# Nanobody mutations against TusB

The target was TusB, a sulfurtransferase complex subunit from Oceanospirillaceae.

Target sequence: MSLHTLNKAPSGSSAIQDCLSALQAGDALLLIEDGVYAALDAYSPLFQHAESLAVDCYVLSADTDARGLSTLNPLFKAATYSTFVELSCQHHPVVSWA

Starting nanobody (VHH), numbered sequentially along the chain: QVQLAESGGGLVQAGGSLRLSCAASGRTIRIYAMGWFRQAPGKERDFVAGIGWSTGTTYYADSVKGRFTITRDNYKNTLYLQMDSLKPEDTAVYYCKGLAYDYVTGYNDYVWGQGTLVTVSS

Co-folded model of the target and the binder:
Amino acid sequence: MSLHTLNKAPSGSSAIQDCLSALQAGDALLLIEDGVYAALDAYSPLFQHAESLAVDCYVLSADTDARGLSTLNPLFKAATYSTFVELSCQHHPVVSWA
Amino acid sequence: QVQLAESGGGLVQAGGSLRLSCAASGRTIRIYAMGWFRQAPGKERDFVAGIGWSTGTTYYADSVKGRFTITRDNYKNTLYLQMDSLKPEDTAVYYCKGLAYDYVTGYNDYVWGQGTLVTVSS
């Protein structure tokens, strides 16, 4: 079961589409850097399949705080760097989508 | 605090049926019940079936497709798994998974039930 990290915003990149198409049940998704913009409510329709796969979805709070983001899609649990380390230990492989 | 409780497990002969329920309890703010997983002895927890809370879209593991049906009653905040044509390999502890959301504070967390044992005898 894989950990997927995404660091590109939904606009201007195909990385999110590639990432979402590769998700499998039991995988985890972590949004980092500019990828945290995907957690805004405007983008919630993109995650309907991830919901039905019961994928664990996270967003790095350091990156949302840095961008002033609040009121996010409830699918995404706030994560710390400690959370990221734990997820990386629990999942193999770790796949980066840039 | 939000809690999930599974029920409906038991012993059944191959070819039989069971219906599992997963109910939220405690001081519930909102739960988005998401799906069912199972864990056989000595194995990792496997996905069984999921349901999206926004559209009700369902997804099934290949091993259960056509035999199991996931449904959700949003009014009762309860998730169901109808299991038909049961096989010995379906023997496992079945777990419900959900997303707890406190709309007052914005806090969310993934939550698991305690599990219910299903035993399918040949």

All structures and binding effects here are computational predictions, with no experimental measurements behind them.

## Step 1: T57N and Y110G

In the starting design, the initial baseline, Thr57 (CDR2) only grazed target Ser52. Tyr110 (CDR3) packed against target Asp56 and Lys77 and hydrogen-bonded to the backbone of Cys57 and Leu75.

The pair was predicted to destabilize the complex severely and was dropped. No reliable binding geometry emerged. Losing the well-connected ring was the likelier cause, though neither mutation was tested alone.

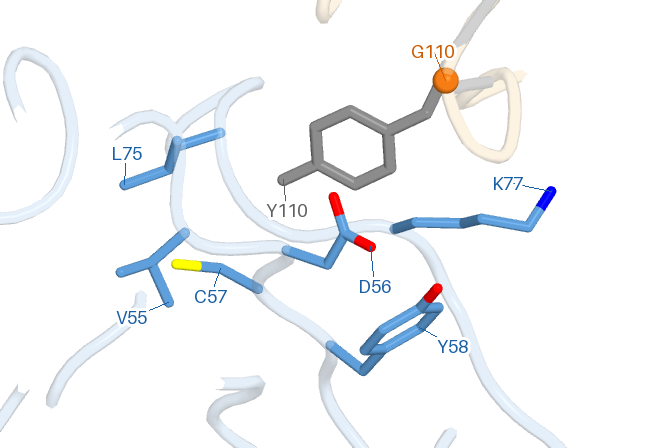
Y110G overlaid on the earlier design's pose near target Asp56, Cys57, Leu75 and Lys77, with the old side chain gray, the new one orange and target residues blue. Dashes in these pictures mark polar contacts in a single prediction; the text follows the consensus of the predictions, so the two can differ.

## Step 2: S54L and Y110W

Ser54 (CDR2) hydrogen-bonded to target Glu51, while Tyr110 lay against target Asp56 and Lys77.

This variant underperformed in silico, so the baseline stood. Its placement was uncertain. Both mutations removed a hydroxyl, and tryptophan may have been too bulky for the tyrosine's site.

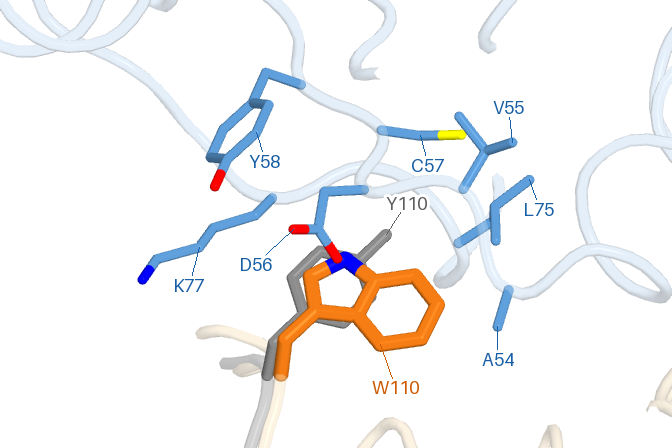
Y110W beside target Asp56, Cys57, Tyr58, Leu75 and Lys77.

## Step 3: S54A and Y101F

Each mutation removed a hydroxyl: one from Ser54, the partner of target Glu51, and one from Tyr101 (CDR3), which rested on target Pro74.

The modelled interaction got weaker, and neither was kept. With no dependable pose, the cause was unclear, although alanine could not have replaced the serine's side-chain hydrogen bond.

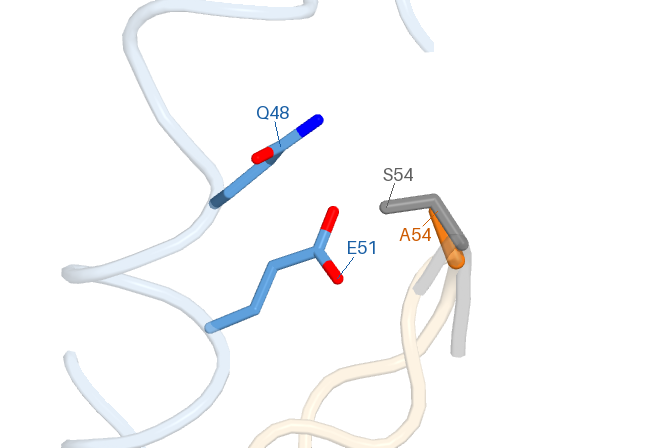
S54A with target Gln48 and Glu51.

## Step 4: Y59G and L99M

Tyr59 (CDR2) covered His49, Ser52 and Leu53 on a target helix. Leu99 (CDR3) brushed target Pro74 and Leu75.

The variant was predicted to bind worse and was set aside. New contacts could not be assigned with confidence. Glycine plausibly left the helix without a side chain to engage it.

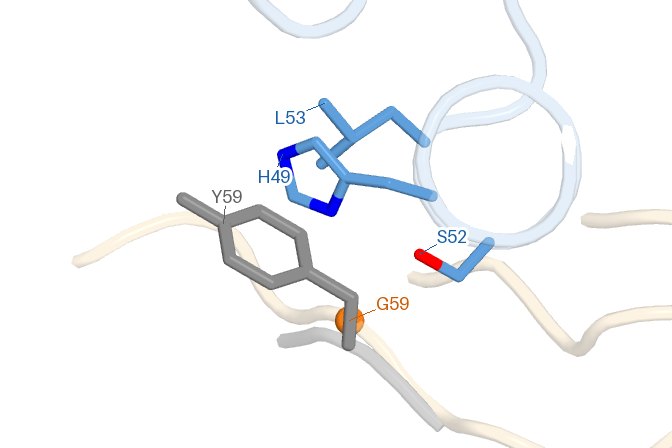
Y59G facing target His49, Ser52 and Leu53.

## Step 5: T55S and N108D

Thr55 (CDR2) packed against target Gln48. Asn108 (CDR3) hydrogen-bonded to the backbone of target Pro74 and Phe76 and leaned on Lys77.

These mutations underperformed the baseline in silico and were discarded, with no convincing pose. Aspartate lacks asparagine's amide donor, so it may have been a poor partner for backbone carbonyls.

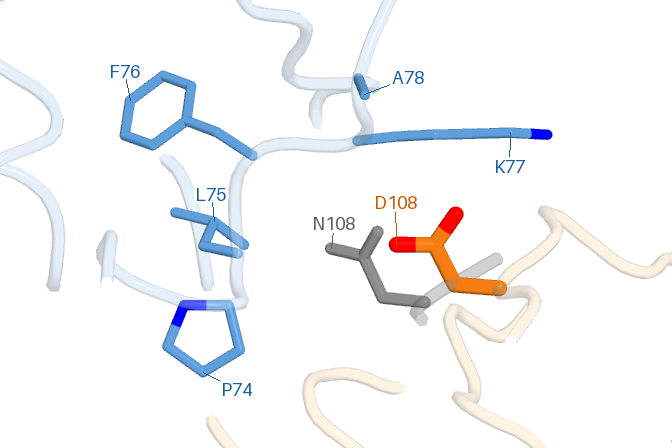
N108D near target Pro74, Phe76 and Lys77.

## Step 6: W53R and S54L

Trp53 (CDR2) packed against target Glu51 and Leu75 and made a backbone hydrogen bond to Glu51, which also bonded to the binder's Ser54.

The pair was predicted to stabilize the complex greatly and became the baseline. Arg53 kept the backbone bond and packing with Glu51, adding a salt bridge to it and a hydrogen bond to target Asn73. Leu54 hardly reached Glu51. Charge pairing may have outweighed the lost serine bond, but the two mutations' contributions were not separated.

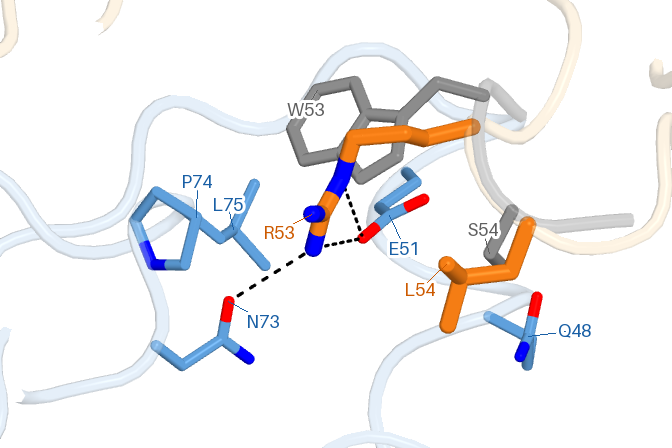
W53R and S54L around target Glu51, Asn73 and Leu75.

## Step 7: Y59D

This single mutation replaced the ring that lay across target His49, Ser52 and Leu53.

The modelled interaction got stronger, and Y59D was carried forward. Asp59 hydrogen-bonded to His49 and Ser52 while still packing against Ser52 and Leu53. This partly polar helix face apparently suited a short hydrogen-bond acceptor, something the glycine in step 4 could not supply.

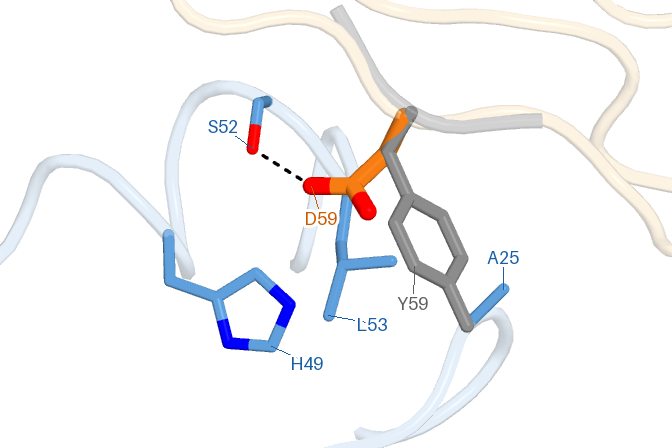
Y59D against target His49, Ser52 and Leu53.

## Step 8: R53Y and Y110F

Arg53 held target Glu51 through a salt bridge and a backbone hydrogen bond, and also bonded to Asn73. Tyr110 touched target Asp56 and bonded to the Cys57 and Leu75 backbone.

Binding was predicted to be much worse, leaving the baseline unchanged. Tyr53 retained only the backbone bond. Phe110 packed against target Asp56, Cys57, Tyr58 and Lys77 without hydrogen bonds. Elsewhere, the binder's Phe47, Leu54 and Thr55 lost contacts with target Ala54, Ser44 and Gln48, respectively. Giving up polar links at both sites may have loosened this design's fit.

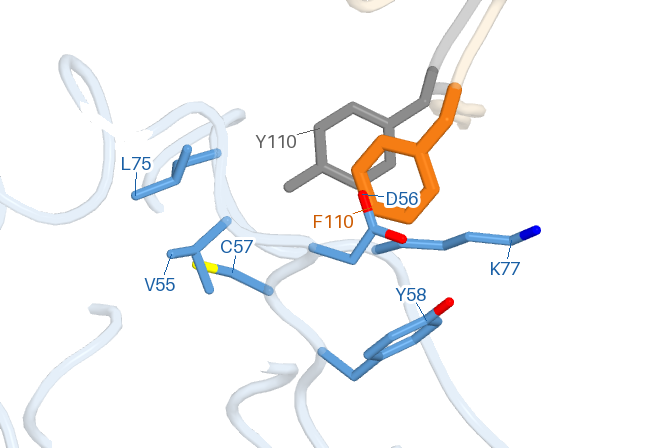
Y110F beside target Asp56, Cys57, Tyr58 and Lys77.

## Step 9: I51P and K97R

Ile51 (CDR2) made only glancing contact with target Glu51 and Ser52. Lys97 (CDR3) formed a salt bridge with target Asp56 and bonded to the Ala54 backbone.

The variant underperformed badly in silico and was not retained. No trustworthy pose was found. Proline could have distorted the strand leading into CDR2, or arginine may have fitted poorly despite keeping the charge.

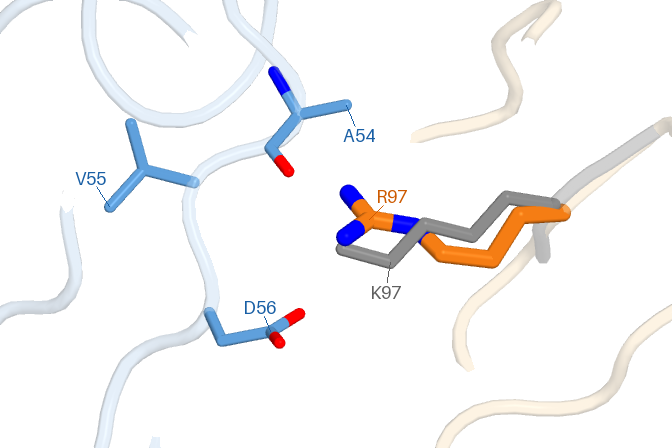
K97R overlaid on the earlier design's pose near target Ala54, Val55 and Asp56.

## Step 10: M34P and Y110F

Met34 (CDR1) lightly touched target Glu51, Ala54 and Leu75. Tyr110 still packed against target Asp56 and bonded to the Cys57 and Leu75 backbone.

Together the mutations were predicted to stabilize the complex, and both entered the baseline. Phe110 packed against Asp56, Tyr58 and Lys77, while Pro34 only grazed Glu51. The binder's Tyr32 gained packing against target Pro74 and Leu75, and Ala33 a backbone hydrogen bond to Glu51. Arg53 lost its salt bridge and Asn73 bond, and Leu54 its contact with target Ser44. Proline may have reshaped CDR1 favorably, which would help explain why Y110F fared differently than in step 8.

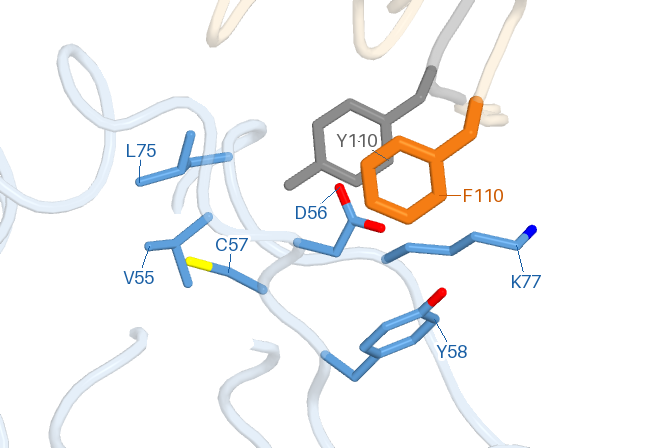
Y110F with target Asp56, Tyr58 and Lys77.

## Step 11: N108P

Asn108 bonded to the backbone of target Pro74 and Phe76, packed against Lys77 and also made a backbone hydrogen bond with that lysine.

The modelled interaction became far weaker, so asparagine stayed. Pro108 kept only the Lys77 packing, and the binder's Tyr32 lost touch with target Leu75. Proline has neither a side-chain amide nor a backbone NH, and this isolated mutation suggested that the hydrogen bonds mattered greatly.

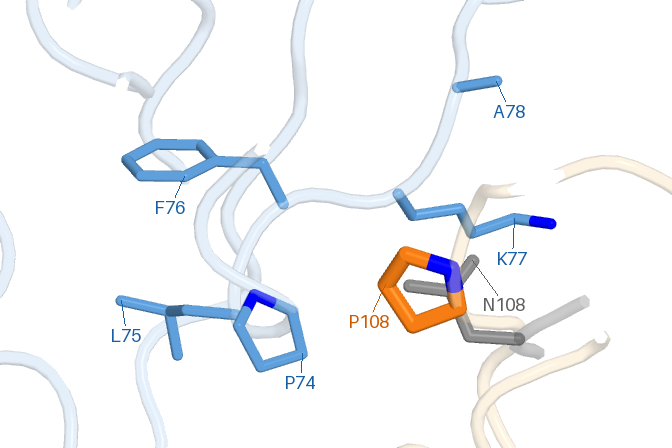
N108P next to target Pro74, Phe76 and Lys77.

## Step 12: L99V and D109S

Leu99 now packed against target Leu75, and Asp109 (CDR3) formed a salt bridge with target Lys77.

This pair was predicted to bind much worse and was dropped. Val99 still reached Leu75, but Ser109 had no lasting contact. The binder also lost Tyr32's packing against Leu75 and the backbone bonds from Ala33 to Glu51 and Asn108 to Lys77. Regained links from binder Arg53, Thr55 and Lys97 to target Glu51, Gln48 and Ala54, respectively, did not compensate. The missing charge at 109 was a likely contributor.

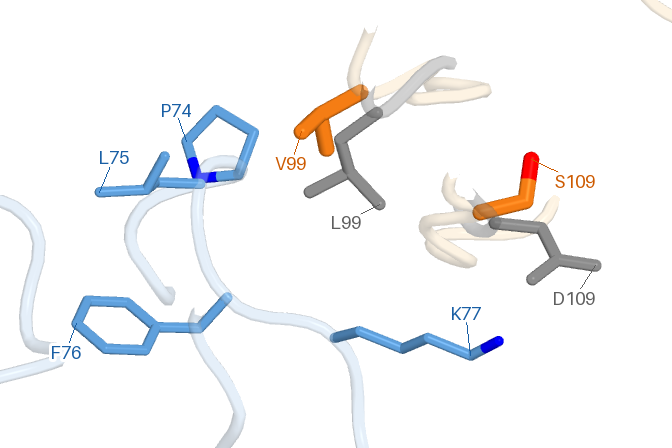
L99V and D109S near target Leu75 and Lys77.

## Step 13: N108S and F110R

Asn108 bonded along the target's Pro74 to Lys77 stretch, and Phe110 lay against target Asp56, Tyr58 and Lys77.

A large destabilization of the complex was predicted, and the baseline held. The binding geometry was unresolved. Serine may have been too short to reproduce the amide's bonds, while arginine replaced a packing ring with a positive charge near Lys77.

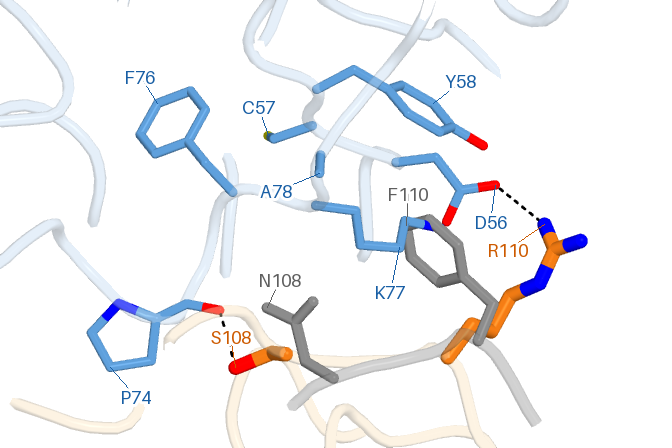
N108S and F110R among target Asp56, Tyr58, Pro74, Phe76 and Lys77.

## Step 14: R53Y and V104S

By now Arg53 made only its backbone hydrogen bond to target Glu51. Val104 (CDR3) had no persistent target contact.

The variant outperformed the baseline in silico and replaced it. Tyr53 preserved the backbone bond, Ser104 made no lasting contact, and the binder's Tyr32 lost its packing against target Leu75. These contacts did not explain the gain. Unlike in step 8, however, arginine had no salt bridge left to lose, which may have made its replacement tolerable.

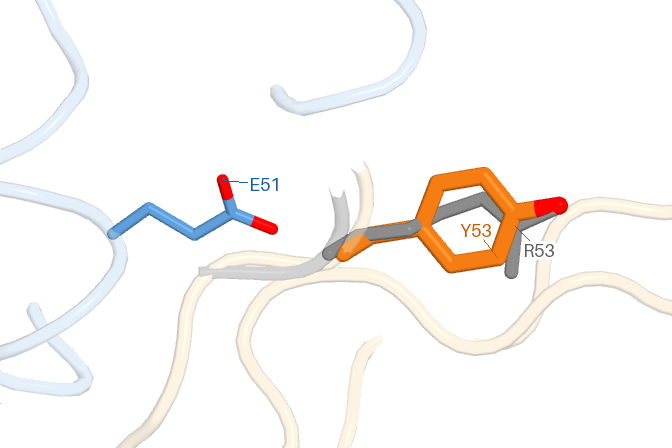
R53Y beside target Glu51.

## Step 15: Y101F

Tyr101 rested on target Pro74, and this time its hydroxyl was removed with no accompanying mutation.

Predicted binding was essentially unchanged, and tyrosine was retained. Phe101 packed against the same proline, suggesting that the ring provided the contact. This also pointed toward S54A as the liability in step 3, although that was a different background.

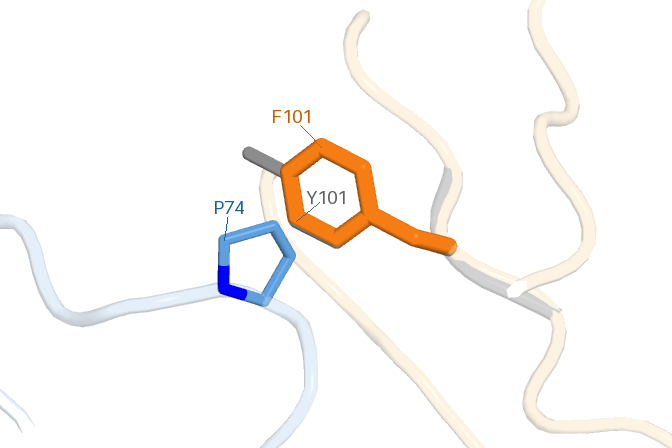
Y101F against target Pro74.

## Step 16: Y32K and D109E

Tyr32 (CDR1) packed against target Pro74, and Asp109 paired with target Lys77.

The modelled interaction weakened sharply, and neither mutation was adopted. No pose could be assigned reliably. Lysine removed an aromatic partner for the proline, and the longer glutamate may have misplaced the charge; either could have been responsible.

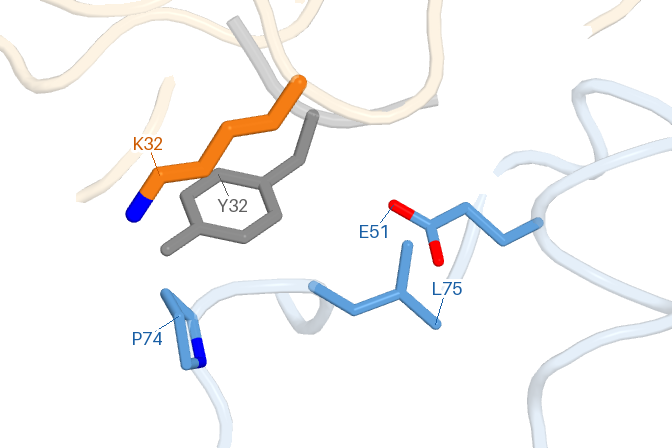
Y32K near target Glu51, Pro74 and Leu75.

## Final design and target preferences

The best design came from step 14 and carried M34P, W53Y, S54L, Y59D, V104S and Y110F. It had a confidently modelled interface and was predicted to bind far better than the starting nanobody.

Final sequence: QVQLAESGGGLVQAGGSLRLSCAASGRTIRIYAPGWFRQAPGKERDFVAGIGYLTGTTDYADSVKGRFTITRDNYKNTLYLQMDSLKPEDTAVYYCKGLAYDYSTGYNDFVWGQGTLVTVSS

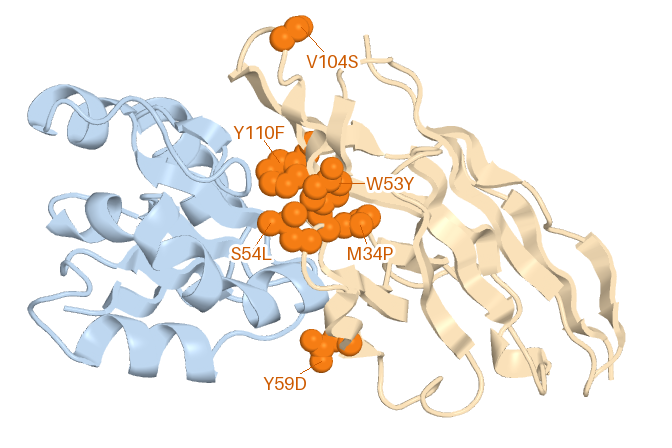
The final complex, with the target pale blue, the binder pale orange and side chains that differ from the start as orange spheres.

Along the target helix, the predictions favored a short acceptor, binder Asp59, facing His49 and Ser52. Target Glu51 was held by backbone bonds from binder Ala33 and Tyr53, so a positive charge at 53 was not essential. Framework Phe37 and Phe47 supplied aromatic packing around target Ala54, though neither was varied.

At the target's Pro74 to Phe76 loop and neighboring strands, the predictions favored an amide at binder position 108, the site with the clearest single-mutation evidence. The best design also placed rings at 32 and 101 against Pro74, leucine at 99 against Leu75, and phenylalanine at 110 against Asp56, Tyr58 and Lys77. Binder Lys97 and Asp109 complemented the charges of target Asp56 and Lys77.

The predictions argued against proline at binder position 108. On weaker evidence from paired mutations, they also disfavored aspartate or serine at 108, glycine at 59, and glycine, tryptophan or arginine at 110, as well as losing the ring at 32 or altering either charged partner, even conservatively. R53Y, S54L and Y110F each appeared in both gains and losses, so such mutations are best judged together with the rest of the design.